Client: The target is methylated-DNA--[protein]-cysteine S-methyltransferase from an Actinomycetes bacterium.

Target sequence: MQVETFEVFDRPFTVTVVDGFVVHATFDRVPGEHVGIPTDISSAIARYLAGDVNCLTDIPVSQLGSPFQLRVWECMRDIPAGEVASYGELAIDVQSPGAARAVGTACGRNQVALFVPCHRIVASNGIGGYQFGLKLKSDLLEFEAKSR

Starting binder sequence: QSLTPNGYTEEGRRRFVLAAHLLLVRGAITEEEFRRALEAMEGMDAEEFDRELEELLEAVERAEEAAAQ

The predicted pose of the binder on its target:
């Protein structure tokens, strides 16, 4: 298990890698021993911050969740940087129309922030929520829109 | 499906490590309990591993439910 903390938009961003898979990523520090992550992943984070905003899509990820939640997280990765989808639109994409509330729950349980782009999911009437705060969500969306 | 020397899968091993890490991040276990869990995992046979992984996954679900309240 490899763990490394970066700085993203004045926040700590901690990434955990197991066997080449990103298994956790959070805008916080985490407890434990920190040994640097694989350079292909750390360089992808650096390239993202330099404006290559779609380069994280193909980084391998692994999460724990229900079959529905796994489908939701997988479909999120199909949303390009600079674009958004509503909770209801994503529910349709995972073949569960009307499941917007359950999609919102899956967004809040996303274990792999940034690599699984739950910040790109919005409400039909506004930005919606974000587990790391709305300022960070706005900053990520603006950065991605300007950099695409 | 790759097997470890003790007969459980590499995917299973990754899930065990992820589950233990999520419990650590949620404060449900200490750093010492986390380290001991990973050490104990390496010595488990396949039957013991399957049972312990199931218990960890249930604990993760409880911790995630508590955090969402």
């Amino acid at each position: 298990m490899q763990v490394e903390t970066f700085e993203v938009f004045d926040r700590p961003f901690t990434v955990t890698v197991v066997d080449g898979f990103v298994v956790h990523a959070t805008f916080d520090r985490v407890p434990g021993e920190h040994v640097g992550i694989p350079t292909d992943i750390s360089s992808a984070i650096a390239r993202y911050l330099a404006g290559d905003v779609n380069c994280l899509t193909d980084i391998p990820v692994s999460q724990l969740g229900s079959p529905f939640q796994l489908r939701v997280w997988e479909c999120m990765r199909d949303i390009p940087a600079g674009e958004v989808a509503s909770y209801g639109e994503l529910a349709i994409d995972v073949q569960s129309p009307g499941a917007a509330r359950a999609v919102g729950t899956a967004c809040g349980r996303n274990q792999v922030a940034l690599f699984v782009p739950c910040h790109r999911i919005v409400a039909s009437n506004g930005i919606g929520g974000y587990q790391f705060g709305l300022k960070l969500k706005s900053d990520l969306l603006e950065f991605e829109a300007k950099s695409r | 499906q790759s097997l470890t020397p003790n007969g459980y899968t590499e995917e299973g091993r990754r899930r065990f490590v992820l589950a233990a890490h999520l419990l650590l991040v949620r404060g449900a276990i200490t750093e010492e309990e986390f380290r001991r869990a990973l050490e104990a995992m390496e010595g488990m046979d396949a039957e013991e591993f399957d049972r312990e992984l199931e218990e960890l996954l249930e604990a993760v679900e409880r911790a995630e439910e508590a955090a969402a309240q």

Consultant: All structures and binding outcomes here are computed predictions, not laboratory measurements.

Client: Binder H21, in helix 1, lies against target M1, T16 and H24 and hydrogen-bonds to T16. Is H21Y predicted to hold the target more tightly?

Consultant: Seemingly yes. Tyrosine keeps the same partners and the hydrogen bond, so its larger ring may simply fill the site better. H21Y joins the parent sequence.

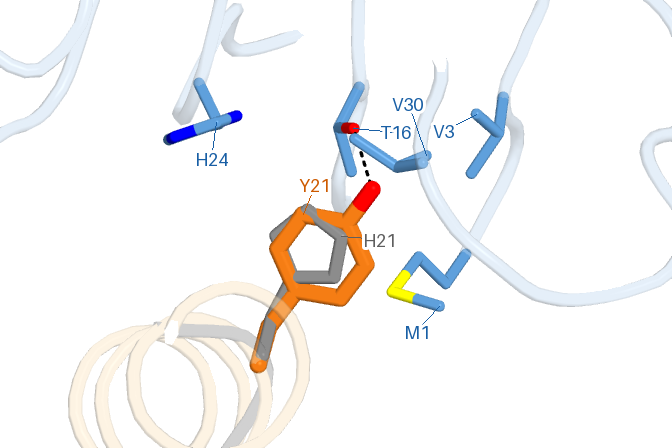
H21Y beside target M1, T16 and H24, with the old side chain gray, the new one orange and target residues blue. In every panel, a dashed line is a polar contact in that particular model; the text follows the consensus of the predictions, so the two can differ.

Client: Binder R14 rests on target V18, F21 and V23, while E31, in helix 2, touches target P31 and hydrogen-bonds to the G32 backbone. Is R14E with E31A a predicted improvement?

Consultant: No, a large step backward. E14 loses that packing and puts negative charge near target D19, while A31 makes no lasting contact. Either could be responsible.

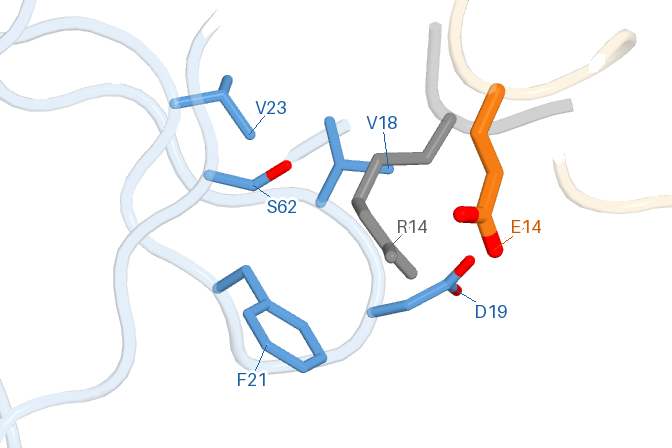
R14E near target V18, D19, F21 and V23.

Client: Y21M replaces the tyrosine against target M1, T16 and H24, and E64Y replaces a helix 3 glutamate that grazes target R109. Is this design expected to bind less well?

Consultant: Yes, less well. Y64 settles against target R109, but M21, though reaching target V30, loses M1 and the T16 hydrogen bond. Those losses may outweigh the gains, though neither substitution is isolated.

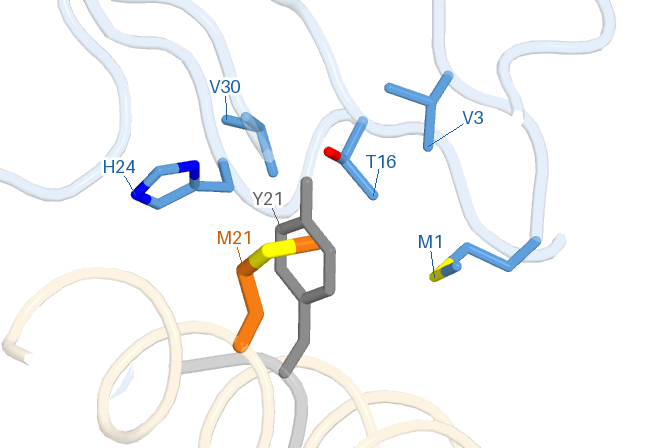
Y21M among target M1, T16, H24 and V30.

Client: Binder R15 leans on target L64. Does R15P tighten the modelled grip?

Consultant: Seemingly not; it loosens. Proline hardly reaches that leucine and, lacking a backbone amide hydrogen, probably disturbs helix 1.

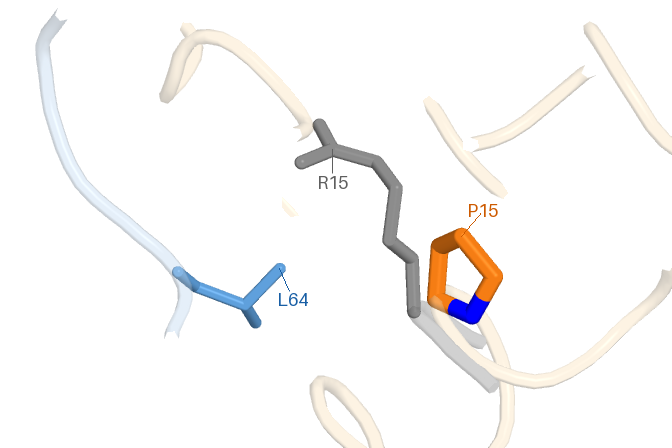
R15P beside target L64.

Client: Binder F34, in helix 2, touches target M1. Is F34D a predicted improvement?

Consultant: No, a step backward. Aspartate loses the contact, probably because a short, charged side chain is a poor partner for methionine.

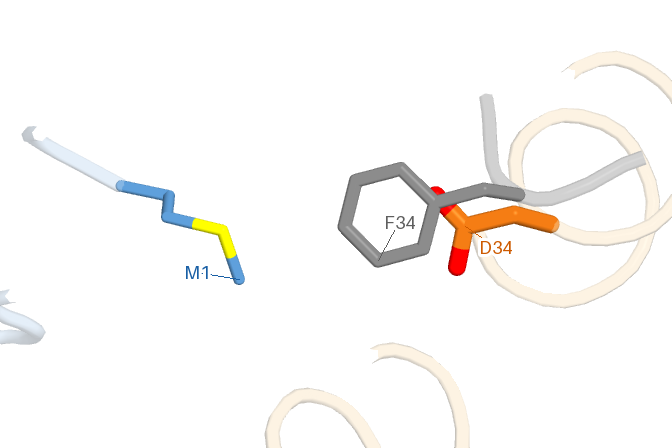
F34D beside target M1.

Client: Binder A19 only brushes target L64. Is A19Y expected to bind less well?

Consultant: Yes, far less well. No reliable bound arrangement emerges, so its contacts are unknown. The ring may be too bulky for this spot.

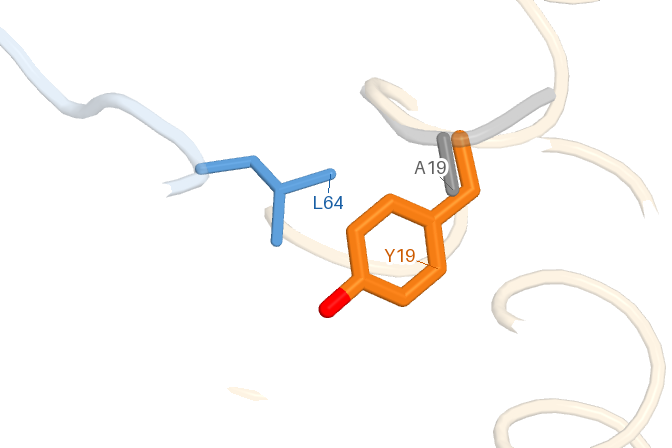
A19Y near target L64.

Client: Returning to the binder phenylalanine against target M1, does F34R hold on more tightly?

Consultant: Seemingly not; the predicted grip loosens greatly. Arginine scarcely touches the methionine. With both charges faring poorly, the position appears to need a hydrophobic residue.

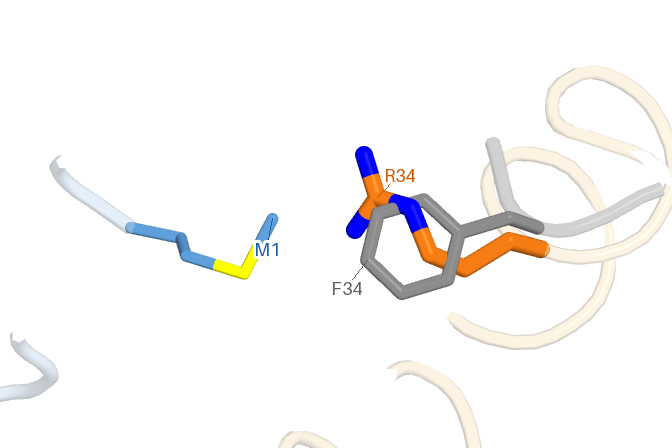
F34R beside target M1.

Client: Binder V17 only skims target M1 and V18, as E64 does target R109. Is V17I with E64F a predicted improvement?

Consultant: Yes, an improvement. I17 packs against target V18, and F64 against target R109 and Q111. Isoleucine's extra carbon may close a gap, and aromatic rings lie well against arginine, but the credit cannot be divided. Both enter the parent sequence.

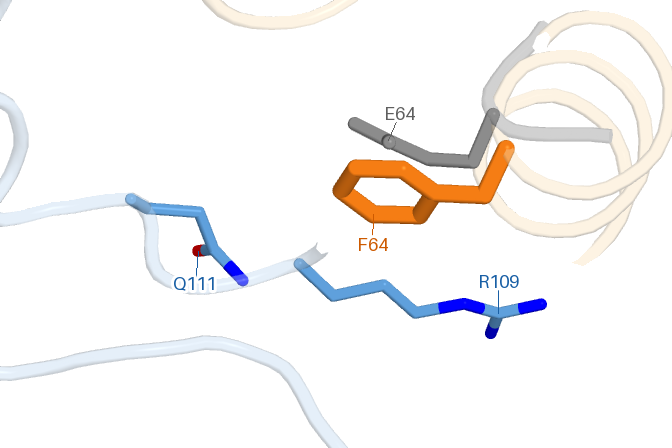
E64F beside target R109 and Q111.

Client: Binder L24 sits against target P31. Is L24I expected to bind less well?

Consultant: Yes, less well. I24 has no stable contact, and binder V25 slips off target V30. The different branching may shift local packing, but that is uncertain.

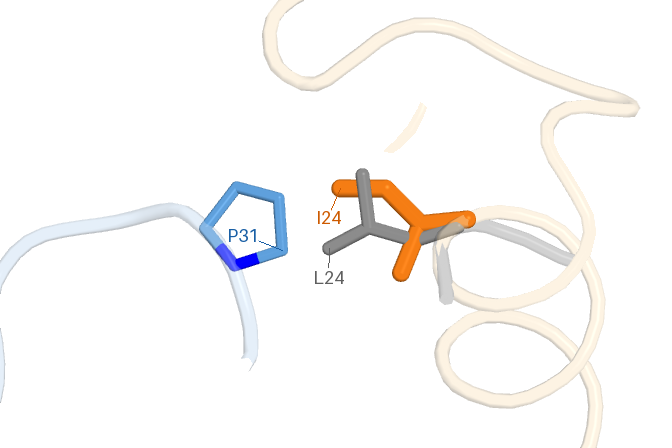
L24I near target P31.

Client: Binder L22 rests on target Q111. Does L22K strengthen the modelled hold?

Consultant: Seemingly not; it weakens greatly. Lysine adds a hydrogen bond to Q111, but the salt bridge from binder E61 to target R109 disappears, as does packing on target V23 and V30. The new bond probably cannot repay the loss of leucine's fit.

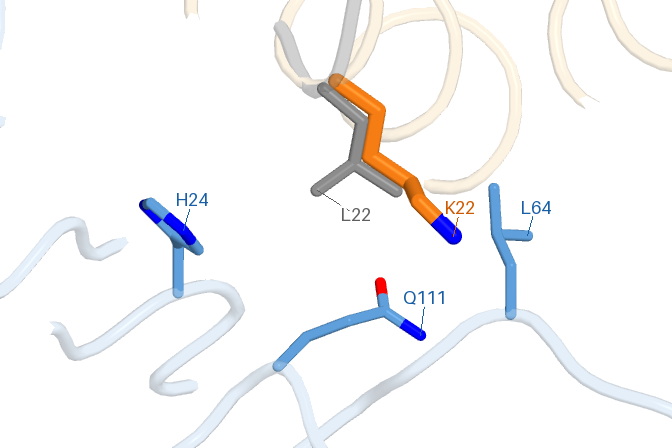
L22K among target H24, L64 and Q111.

Client: L22F changes that same leucine on target Q111, and E61Q changes the helix 3 glutamate paired with target R109. Is this design a predicted improvement?

Consultant: No, a large step backward. F22 hardly meets Q111, neutral Q61 loses the salt bridge, and binder R14 leaves target V18 and V23. An ill-fitting ring and the missing charge could both contribute.

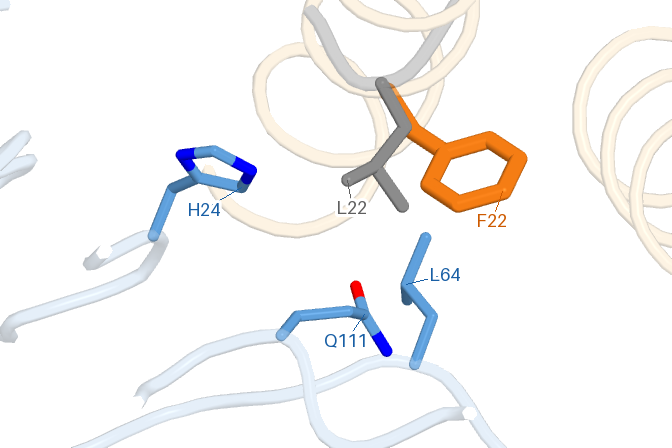
L22F among target H24, L64 and Q111.

Client: Binder L24 and E31 both touch target P31, and E31 also bonds to the target's G32 backbone. Is L24V with E31P expected to bind less well?

Consultant: Yes, less well. Neither new residue keeps a dependable contact. Proline cannot replace glutamate's hydrogen bond and may strain helix 2, though its share of the loss is unknown.

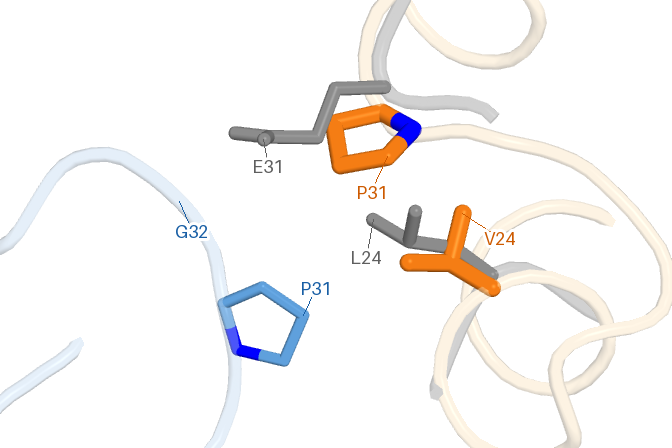
E31P and L24V near target P31 and G32.

Client: Binder I17 touches target V18, and V25 lies on target H24 and V30. Does I17L with V25D tighten the modelled grip?

Consultant: Seemingly not; it loosens greatly. Both new residues only graze those partners. Aspartate likely suits the nonpolar V30 poorly, and leucine's shape may also matter.

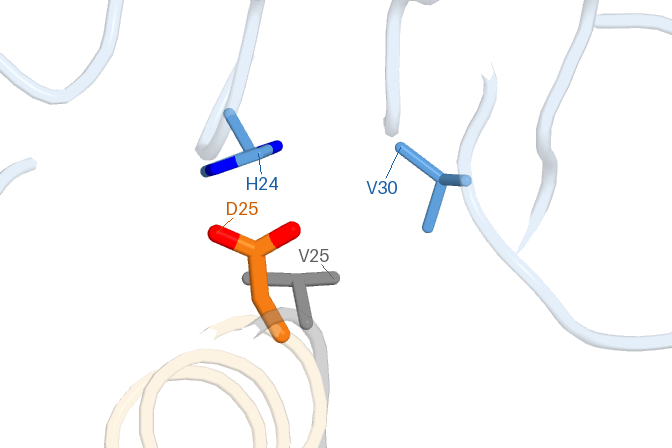
V25D beside target H24 and V30.

Client: Is L24T, replacing the binder leucine on target P31, a predicted improvement?

Consultant: No, it's on par, so the parent sequence stays. Threonine also loses P31, suggesting that this contact is dispensable and does not explain the isoleucine result.

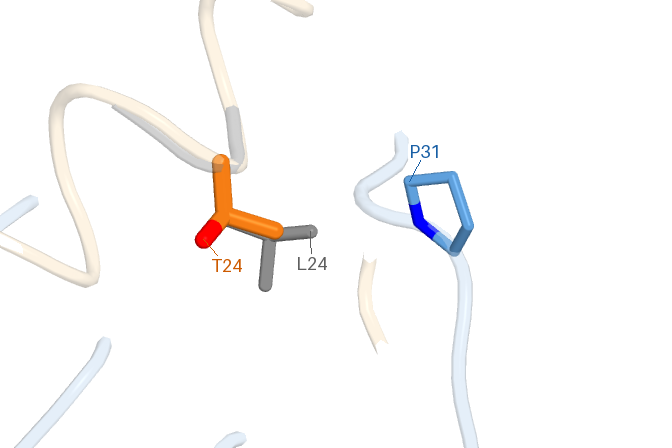
L24T near target P31.

Client: Binder E10 sits near the like-charged target D19, and F64 lies on target R109 and Q111. Is E10V with F64Y expected to bind less well?

Consultant: No, about as well. Valine removes the repulsion, but binder R13 loses its salt bridge to D19, and Y64 keeps only R109. The effects may cancel or all be small. Neither substitution is kept.

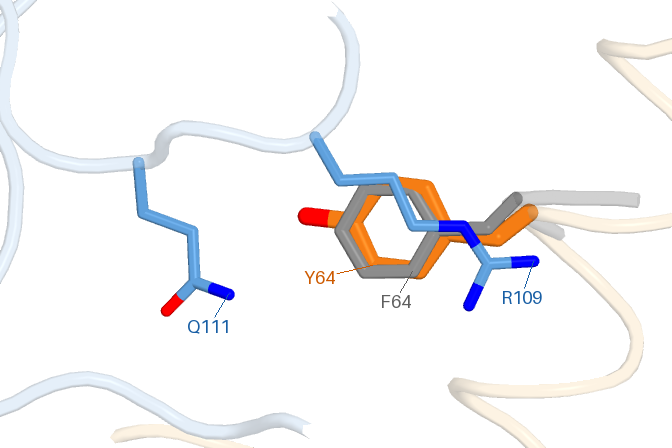
F64Y beside target R109 and Q111.

Client: Binder L22 contacts target Q111, and E61 pairs with target R109. Does L22I with E61D strengthen the modelled hold?

Consultant: Seemingly not; it weakens. Both contacts survive, while binder R14 leaves target V23 and takes over R13's salt bridge to target D19. The contacts offer no clear explanation.

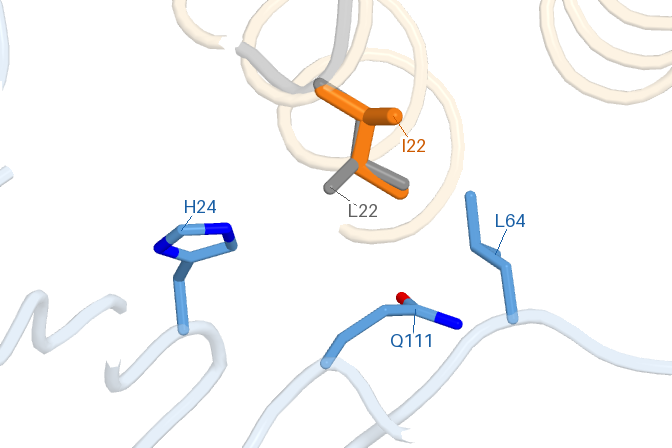
L22I among target H24, L64 and Q111.

Client: Is E61A alone, replacing that partner of target R109, a predicted improvement?

Consultant: No, a step backward. Alanine makes no lasting contact and the other contacts stay, which suggests the salt bridge itself is valuable.

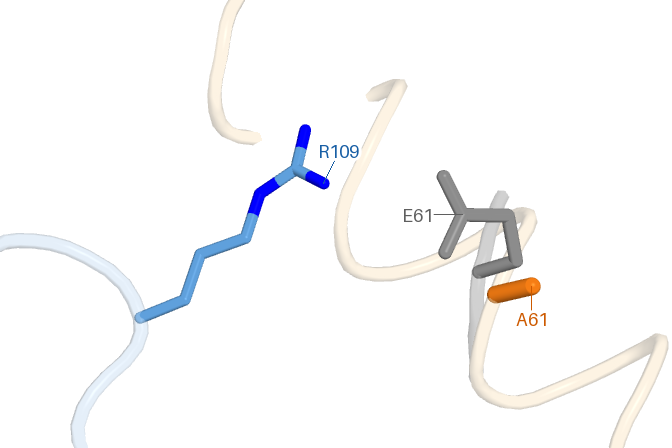
E61A near target R109.

Client: Is A19M, at the binder alanine that brushes target L64, expected to bind less well?

Consultant: Yes, far less well. Methionine does pack against L64, but binder R15 loses that leucine and R14 loses target V23. As with tyrosine, the added bulk probably crowds the interface.

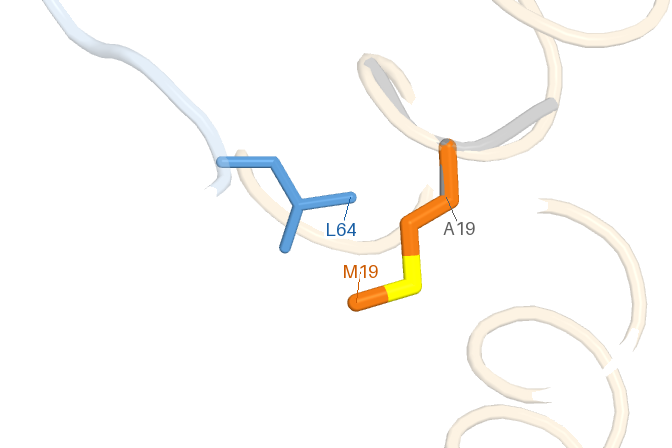
A19M beside target L64.

Client: Binder L18 lies on target V23, Q63 and L64, while A68, near the end of helix 3, has no regular contact. Does L18I with A68E tighten the modelled grip?

Consultant: Seemingly yes. I18 keeps V23 and L64 and trades Q63 for S62, and E68 forms another salt bridge with target R109. Binder R14 leaves V23 and hydrogen-bonds to S62. Reshaped packing, the added charge or both may help, and both substitutions are kept.

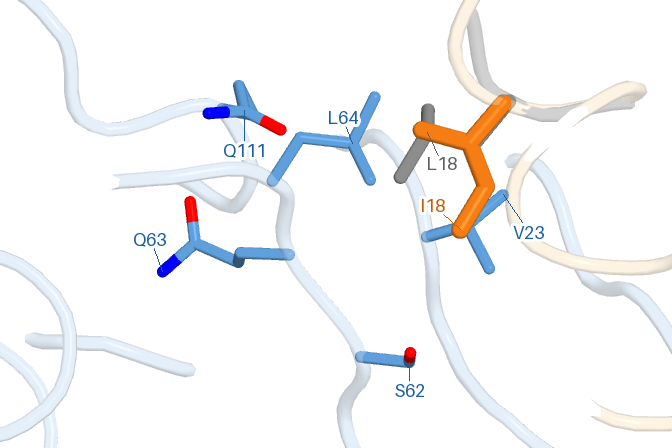
L18I among target V23, S62, Q63 and L64.

Client: Which design is best overall?

Consultant: That last one, carrying V17I, L18I, H21Y, E64F and A68E. It is predicted to bind far better than the start, with a confidently modelled interface.

Final sequence: QSLTPNGYTEEGRRRFIIAAYLLLVRGAITEEEFRRALEAMEGMDAEEFDRELEELLEAVERAFEAAEQ

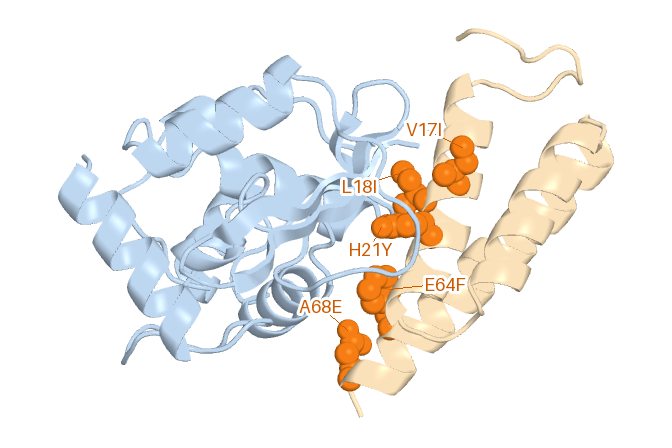
The final complex, with the target pale blue, the binder pale orange and side chains that differ from the start as orange spheres.

Client: What does this target want from a binder?

Consultant: The predictions favor a closely fitted, largely hydrophobic helix 1: I17 on target V18, I18 on target V23 and L64, L22 on target Q111, and V25 on target H24 and V30. Tyrosine suits binder position 21, where it packs and hydrogen-bonds to target T16. Binder R14 and R15 add long side chains against target V18, F21 and L64.

In helix 2, they favor F34 against target M1 and E31 bonding to the target's G32 backbone. In helix 3, they favor surrounding target R109 with glutamates at 61 and 68 and an aromatic ring at 64. Support for binder positions 14, 17, 18, 25, 31, 64 and 68 comes only from paired substitutions.

They disfavor bulk at binder position 19, proline at 15, charge at 34, lysine at 22 and loss of the acid at 61. Position 24 tolerates threonine but fares worse with isoleucine. An extra contact appears to help only when the surrounding fit is preserved.